Q: The target is an alphaproteobacterial protein of the polyketide cyclase / dehydrase and lipid transport family: MQFSAQEDIEVPIDTVFAMVGDFERFERMALRRGIDVRRISGAAVPQVGTTWETEFKLRGKPRQITVVITECDRPSLMRFQASSKGMNGDTVIEFLALSQRRTRLSIETALGAKTLPARLLLQSLKLGQSRFRRQFQTRLSEFARELEERHLHGT

The starting binder is an antibody Fv: VH: EVQLVESGGGLVQPGGSLRLSCAASGFTFDDPNMHWVRQAPGKGLEWVAEFRTYRNSTYYADSVKGRFTISADTSKNTAYLQMNSLRAEDTAVYYCARSTVKRINGQYYLGMFYWGQGTLVTVSS VL: DIQMTQSPSSLSASVGDRVTITCRASQSIYNFLAWYQQKPGKAPKLLIYSVSYLQSGVPSRFSGSRSGTDFTLTISSLQPEDFATYYCQQLLFPSRTFGQGTKVEIK

Structure prediction before any mutation:
Amino acid sequence: MQFSAQEDIEVPIDTVFAMVGDFERFERMALRRGIDVRRISGAAVPQVGTTWETEFKLRGKPRQITVVITECDRPSLMRFQASSKGMNGDTVIEFLALSQRRTRLSIETALGAKTLPARLLLQSLKLGQSRFRRQFQTRLSEFARELEERHLHGT
Amino acid sequence: EVQLVESGGGLVQPGGSLRLSCAASGFTFDDPNMHWVRQAPGKGLEWVAEFRTYRNSTYYADSVKGRFTISADTSKNTAYLQMNSLRAEDTAVYYCARSTVKRINGQYYLGMFYWGQGTLVTVSS
Amino acid sequence: DIQMTQSPSSLSASVGDRVTITCRASQSIYNFLAWYQQKPGKAPKLLIYSVSYLQSGVPSRFSGSRSGTDFTLTISSLQPEDFATYYCQQLLFPSRTFGQGTKVEIK
Repeated sequence: MQFSAQEDIEVPIDTVFAMVGDFERFERMALRRGIDVRRISGAAVPQVGTTWETEFKLRGKPRQITVVITECDRPSLMRFQASSKGMNGDTVIEFLALSQRRTRLSIETALGAKTLPARLLLQSLKLGQSRFRRQFQTRLSEFARELEERHLHGT
Repeated sequence: EVQLVESGGGLVQPGGSLRLSCAASGFTFDDPNMHWVRQAPGKGLEWVAEFRTYRNSTYYADSVKGRFTISADTSKNTAYLQMNSLRAEDTAVYYCARSTVKRINGQYYLGMFYWGQGTLVTVSS
Repeated sequence: DIQMTQSPSSLSASVGDRVTITCRASQSIYNFLAWYQQKPGKAPKLLIYSVSYLQSGVPSRFSGSRSGTDFTLTISSLQPEDFATYYCQQLLFPSRTFGQGTKVEIK
């Protein structure tokens, strides 16, 4: 199961990369929203091996998700692998300079199953695939506009 | 100094129940992950359960799932293990432990850095 | 669950010997591996976290390394106080699985 989205952002590529790599900001936002996330390995700056531990509930049971940066090629690429007991995910974030002041941000996520129950769950999620793709694109568009606003105000 | 002190072990009949306590001191009980680890006589270490304070999430080994419940009371800095439907194979020394993330020179390290002394649980007729 | 296979189950060595204990994970655990020492009648003591980092107060004769899913604890020059059982543990996912242990006996 695969999702992708892209946005053009009126921000220079090095600034977009730095804003996407501001993991402390994302961690604070997640915690304020009640998402249990913590950085369990790595450093403050984006680098291969940076790792987070978080969780989600499936049928009322918590499940740990572990996210690792597996590639980091400043300013053009970040790659994350997410895993849980029954599922895995691979996310690639690509940054392309369209000009000195404009960047294309592309995100692609692929989900896979490690177990038969997870495979059945993944097949049921495919029934709602168009809704998930719409939400994914909407969230990216909101993020892009936020980055443009922060850049204009020097934050 | 961080200290973990277990209590509540003892002799109990099969099918019985027992509650273990792990009193913590010397740290702020702000977001610790608490664990129970057991060791049957002459055997190795077995992880049993984990409690995450932030969302009160719990995780269990398959061998105890449905019979044991881990919990914590942050106002008392104490974690608990409620053990129900006890079996002879649950006989062990039970250790509590705390995992945390240390930040050293800008790097993050996960570890189970703190352990209690253990409390003995014997399940026997 | 991630299986941790530890070897050997026991060994005997003389003071001053180099001792090597291995632990294999059934899947990738990255660097989320710890080593413990346990003496009879006592709680486990953390020696090494994140594969190779020594806990405070642990002698420098202890070291750890990784090659893929294979992990090694090394004692460069065995001392009488190193008589103990040693365990590895993965910390990537619950269950936070231990190896079965290695008993080190001093001749």

Where do they meet?

A: Mainly on the target's strands, around I40, E53, E55, Q64 and T66, and the neighbouring loops. H: and L: mark the binder's heavy and light chains, each numbered sequentially; unprefixed residues are the target's. All structures and outcomes here are computed, with nothing measured.

Q: L:Y30 rests on V68, and L:P94 on Q64. Does L:Y30F+L:P94K gain or lose affinity?

A: It is predicted to lose a great deal, with no reliable pose. Replacing proline may loosen CDR-L3, though either edit could be responsible.

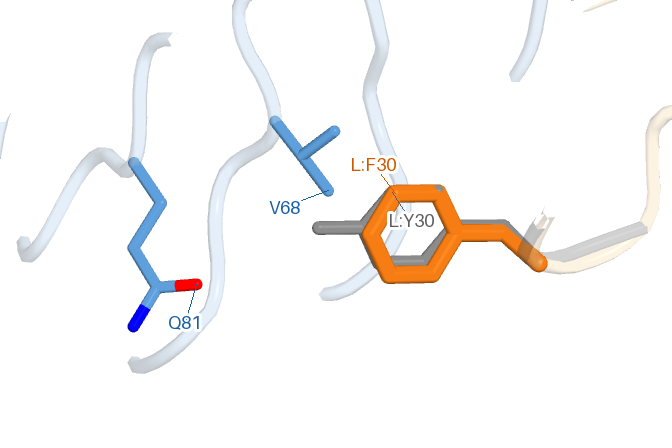
L:Y30F overlaid on the parent's pose near V68 and Q81, with the old side chain gray, the new orange and the target blue. Here and below, any dashes link polar atoms that lie close in one sampled model; the discussion ignores those that don't recur across predictions.

Q: H:Y54 lies against L31, G34 and D36, hydrogen-bonding to L31's backbone. H:V101 contacts R38 and I40. Would H:Y54R+H:V101Y give a better binder?

A: No, a much worse one is expected, and its placement is uncertain. Arginine may pack less well than the ring, or tyrosine may crowd I40.

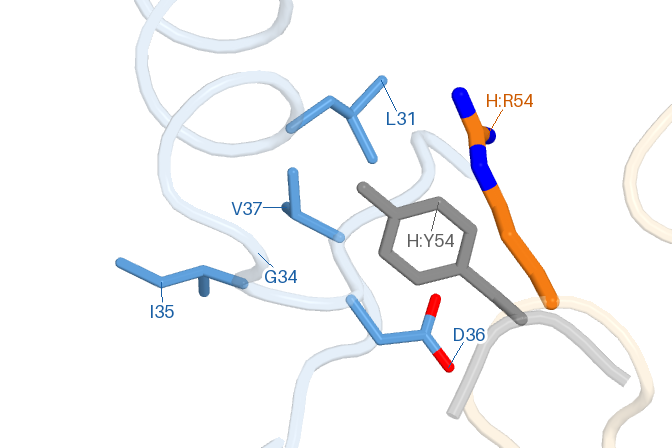
H:Y54R overlaid on the parent's pose near L31, G34 and D36.

Q: H:Y59 hydrogen-bonds to E55 and touches P62. Does H:Y54R+H:Y59K strengthen binding?

A: No, predicted binding is far weaker, without a dependable pose. Positive charges near acidic D36 and E55 apparently cannot replace these tyrosines.

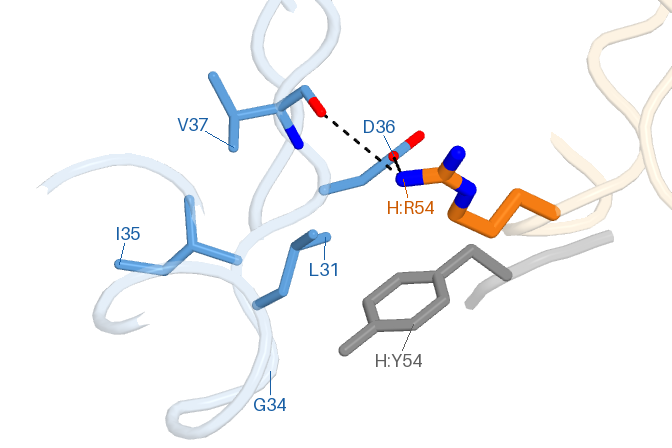
H:Y54R with L31, G34 and D36.

Q: At those same tyrosines, is H:Y54K+H:Y59Q harmful or helpful?

A: Harmful, the model suggests. H:K54 keeps only D36, H:Q59 merely grazes Q64 and K85, and the H:R52 salt bridge to E53 disappears. The rings may help seat all of CDR-H2.

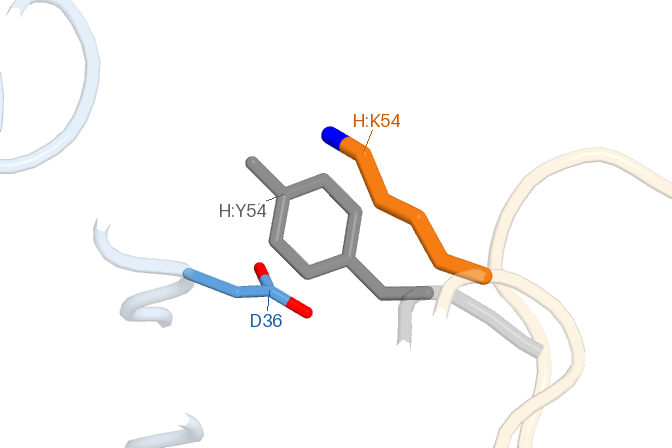
H:Y54K beside D36, with the parent overlaid on the new pose.

Q: H:V101 sits against R38 and I40, while H:G106 skims the G42–A44 loop. Does H:V101A+H:G106D raise, lower or preserve binding?

A: It lowers predicted binding sharply, leaving no convincing pose. Alanine may cover I40 poorly, and CDR-H3 may need glycine's flexibility.

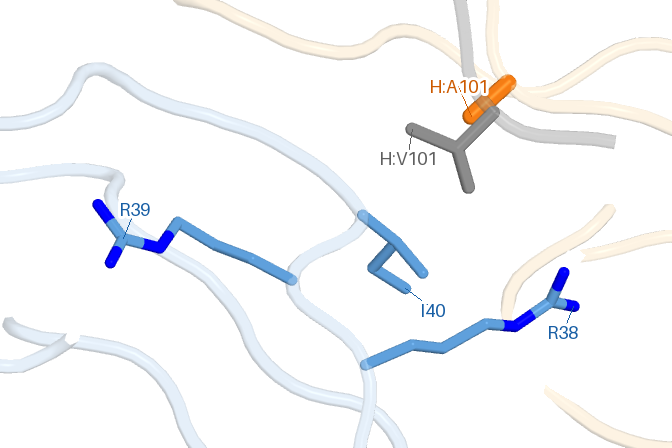
H:V101A overlaid on the parent's pose near R38, R39 and I40.

Q: H:R55 contacts G34 and D36, hydrogen-bonding to G34's backbone. L:L92 rests on T66, its backbone bonded to Q64. Is affinity gained or lost with H:R55S+L:L92F?

A: Gained, by prediction, so this variant becomes the parent. H:S55 stays against D36 and hydrogen-bonds to E55. L:F92 spreads over T66, V68 and S83 and adds a backbone hydrogen bond to T66. Elsewhere, H:D62 pairs with K85, and H:Y59 trades P62 for Q64's backbone. The broad ring plausibly covers the strands better, but the credit cannot be divided.

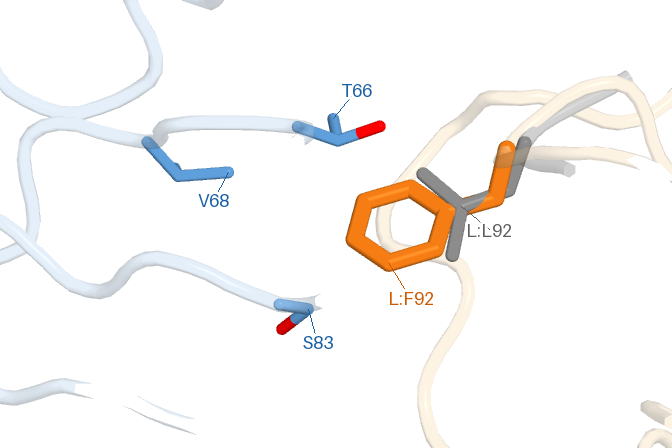
L:L92F with T66, V68 and S83.

Q: H:R52 now forms salt bridges with D36, E53 and E55. H:L110 contacts I40 through side chain and backbone. Would H:R52Y+H:L110F be an improvement?

A: No, the modelled binder is far worse. H:Y52 hydrogen-bonds to E53 but cannot form salt bridges, H:F110 keeps only its packing on I40, and H:Y54 loses its bond to L31. Leaving the acidic cluster without a positive partner is a likely cost.

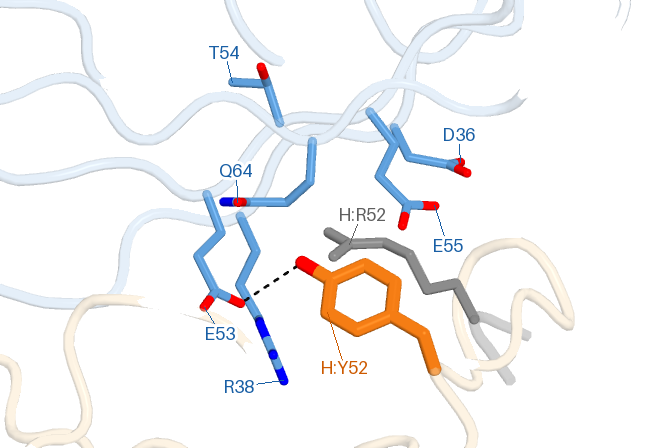
H:R52Y with D36, R38, E53, E55 and Q64.

Q: L:F92 covers T66, V68 and S83, and L:F93 lies along S83, S84 and K85. Does L:F92I+L:F93K tighten binding?

A: No, computed binding weakens greatly, and the pose is unresolved. Isoleucine offers less surface, and lysine could repel K85.

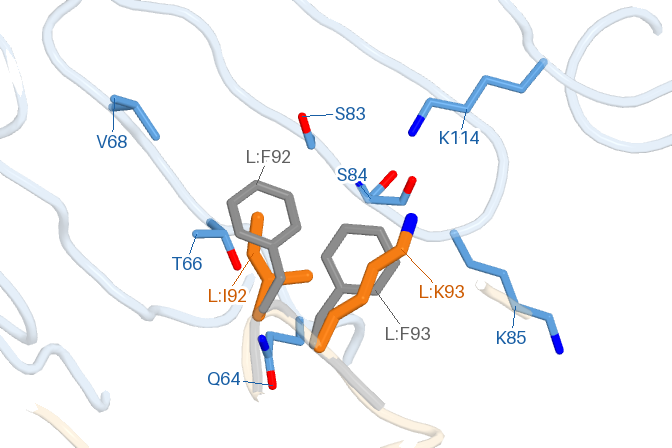
L:F92I+L:F93K overlaid on the parent's pose near T66, V68, S83 and K85.

Q: Take H:V101, on R38 and I40, together with L:F92, on T66, V68 and S83. Does H:V101E+L:F92T help or harm?

A: It is predicted to harm severely, with no trustworthy pose. Glutamate could pair with R38 but puts charge against hydrophobic I40, while threonine gives up the ring's reach.

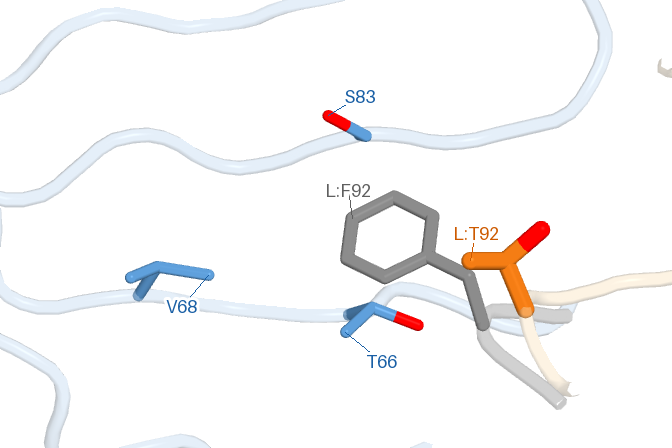
L:F92T overlaid on the parent's pose near T66, V68 and S83.

Q: H:R52 faces the acidic cluster, and H:T100 just brushes R38. Is binding raised, lowered or preserved by H:R52N+H:T100D?

A: Lowered greatly in the prediction, with no clear placement. Asparagine is short and neutral, and an aspartate near R38 apparently cannot compensate.

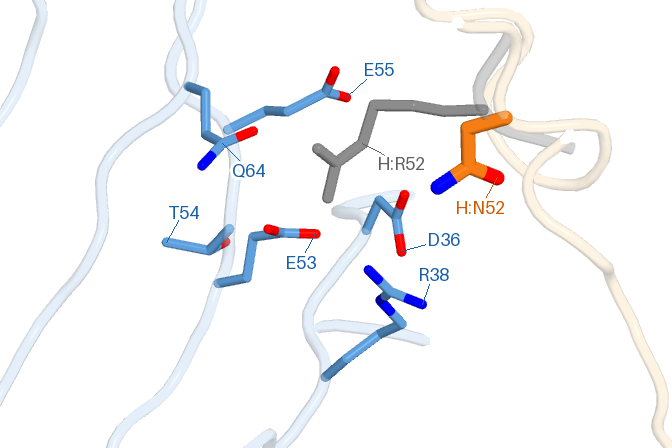
H:R52N overlaid on the parent's pose near D36, E53 and E55.

Q: H:Y59 hydrogen-bonds to E55 and Q64's backbone, and H:L110 leans on I40. Does H:Y59F+H:L110E gain or lose affinity?

A: Expected affinity falls steeply, and no firm pose emerges. Phenylalanine lacks the hydrogen-bonding hydroxyl, and glutamate brings charge to I40; either could be costly.

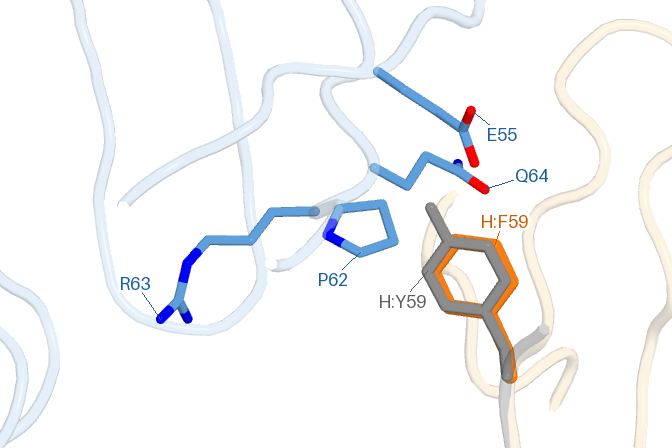
H:Y59F overlaid on the parent's pose near E55, P62, R63 and Q64.

Q: H:Y108 lies along R39, I40 and S41, its backbone bonded to G42, and H:L110 also holds I40. Would H:Y108W+H:L110V make a better binder?

A: No, a far worse one is predicted, with the pose in doubt. Bulkier tryptophan and shorter valine may spoil the fit along this strand.

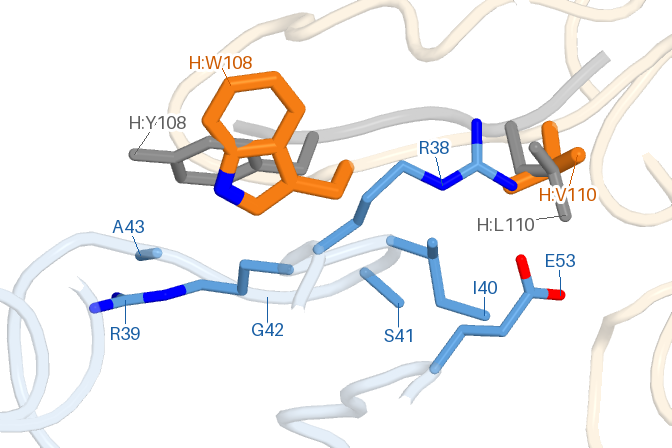
H:Y108W+H:L110V overlaid on the parent's pose near R39, I40, S41 and G42.

Q: L:Y30 touches V68 and now hydrogen-bonds to Q81, while L:F93 lines S83, S84 and K85. Does L:Y30F+L:F93I strengthen binding?

A: Yes, predicted binding strengthens, and this becomes the parent. L:F30 gives up the hydrogen bond but packs on V68, T70 and Q81. L:I93 keeps S83 and S84 and leaves K85. Nonpolar packing may be enough here, though neither edit is isolated. This also casts suspicion on L:P94K in the first variant, although that parent differed.

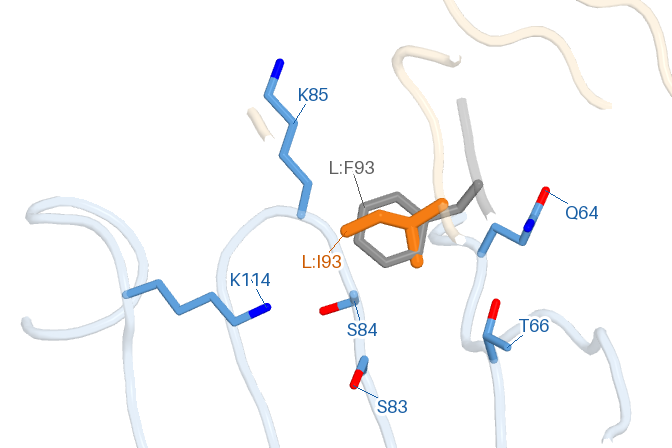
L:F93I with S83, S84 and K85.

Q: Neither H:F29 nor H:T53 has a steady target contact. Is H:F29D+H:T53S helpful or harmful?

A: Neither, according to the model, so the parent stays. The new residues also stay off the target, which probably explains it.

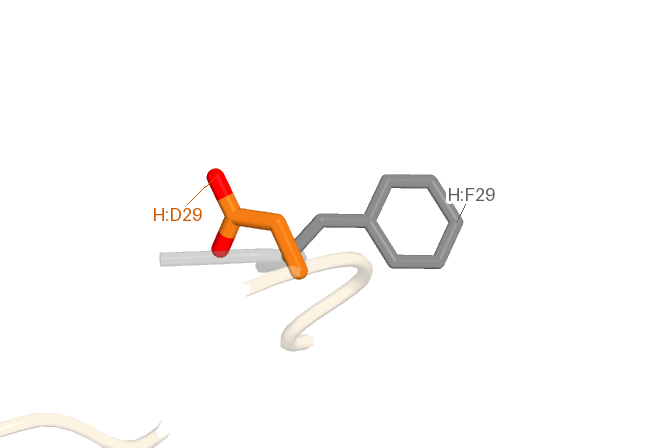
H:F29D, with no target residue near enough to draw.

Q: H:Y109 grazes I40, and H:F113 makes no lasting contact. Does H:Y109H+H:F113Y raise, lower or preserve binding?

A: It roughly preserves predicted binding, and the parent is kept. H:H109 still only grazes I40 and H:Y113 stays clear, so the interface seems to depend little on either.

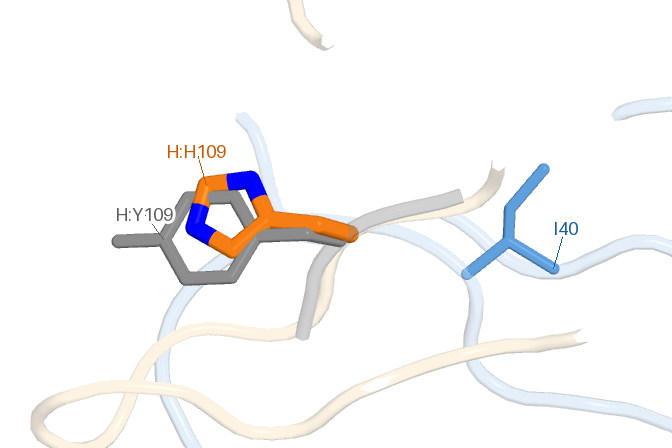
H:Y109H beside I40.

Q: Which design is best overall?

A: The one carrying H:R55S+L:Y30F+L:L92F+L:F93I, predicted to bind far better than the start and with a confidently modelled interface: VH: EVQLVESGGGLVQPGGSLRLSCAASGFTFDDPNMHWVRQAPGKGLEWVAEFRTYSNSTYYADSVKGRFTISADTSKNTAYLQMNSLRAEDTAVYYCARSTVKRINGQYYLGMFYWGQGTLVTVSS VL: DIQMTQSPSSLSASVGDRVTITCRASQSIFNFLAWYQQKPGKAPKLLIYSVSYLQSGVPSRFSGSRSGTDFTLTISSLQPEDFATYYCQQLFIPSRTFGQGTKVEIK

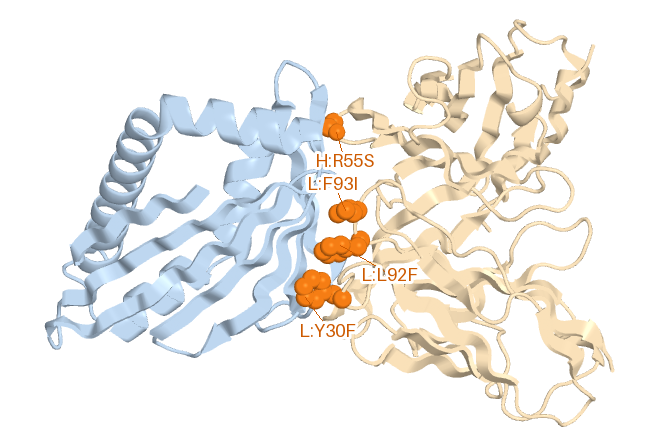
The whole final complex, target pale blue and binder pale orange, with side chains that differ from the start as orange spheres.

Q: What does this target want from a binder?

A: Since the edits come in pairs, each position's role is an inference. The predictions favor arginine at H:52 against D36, E53 and E55, with L:R96 also pairing with E53. Around it they favor tyrosines at H:54 and H:59, which both pack and hydrogen-bond, and small polar serine at H:55.

At I40 they favor the fitted, hydrophobic set of H:V101, H:Y108 and H:L110. Across T66, V68 and S83 and their neighbours, they favor phenylalanines at L:30 and L:92, with isoleucine at L:93 and proline retained at L:94.

They disfavor adding charge or changing side-chain size around I40, removing the arginine from the acidic cluster, replacing the CDR-H2 tyrosines, and putting lysine at L:93 or L:94.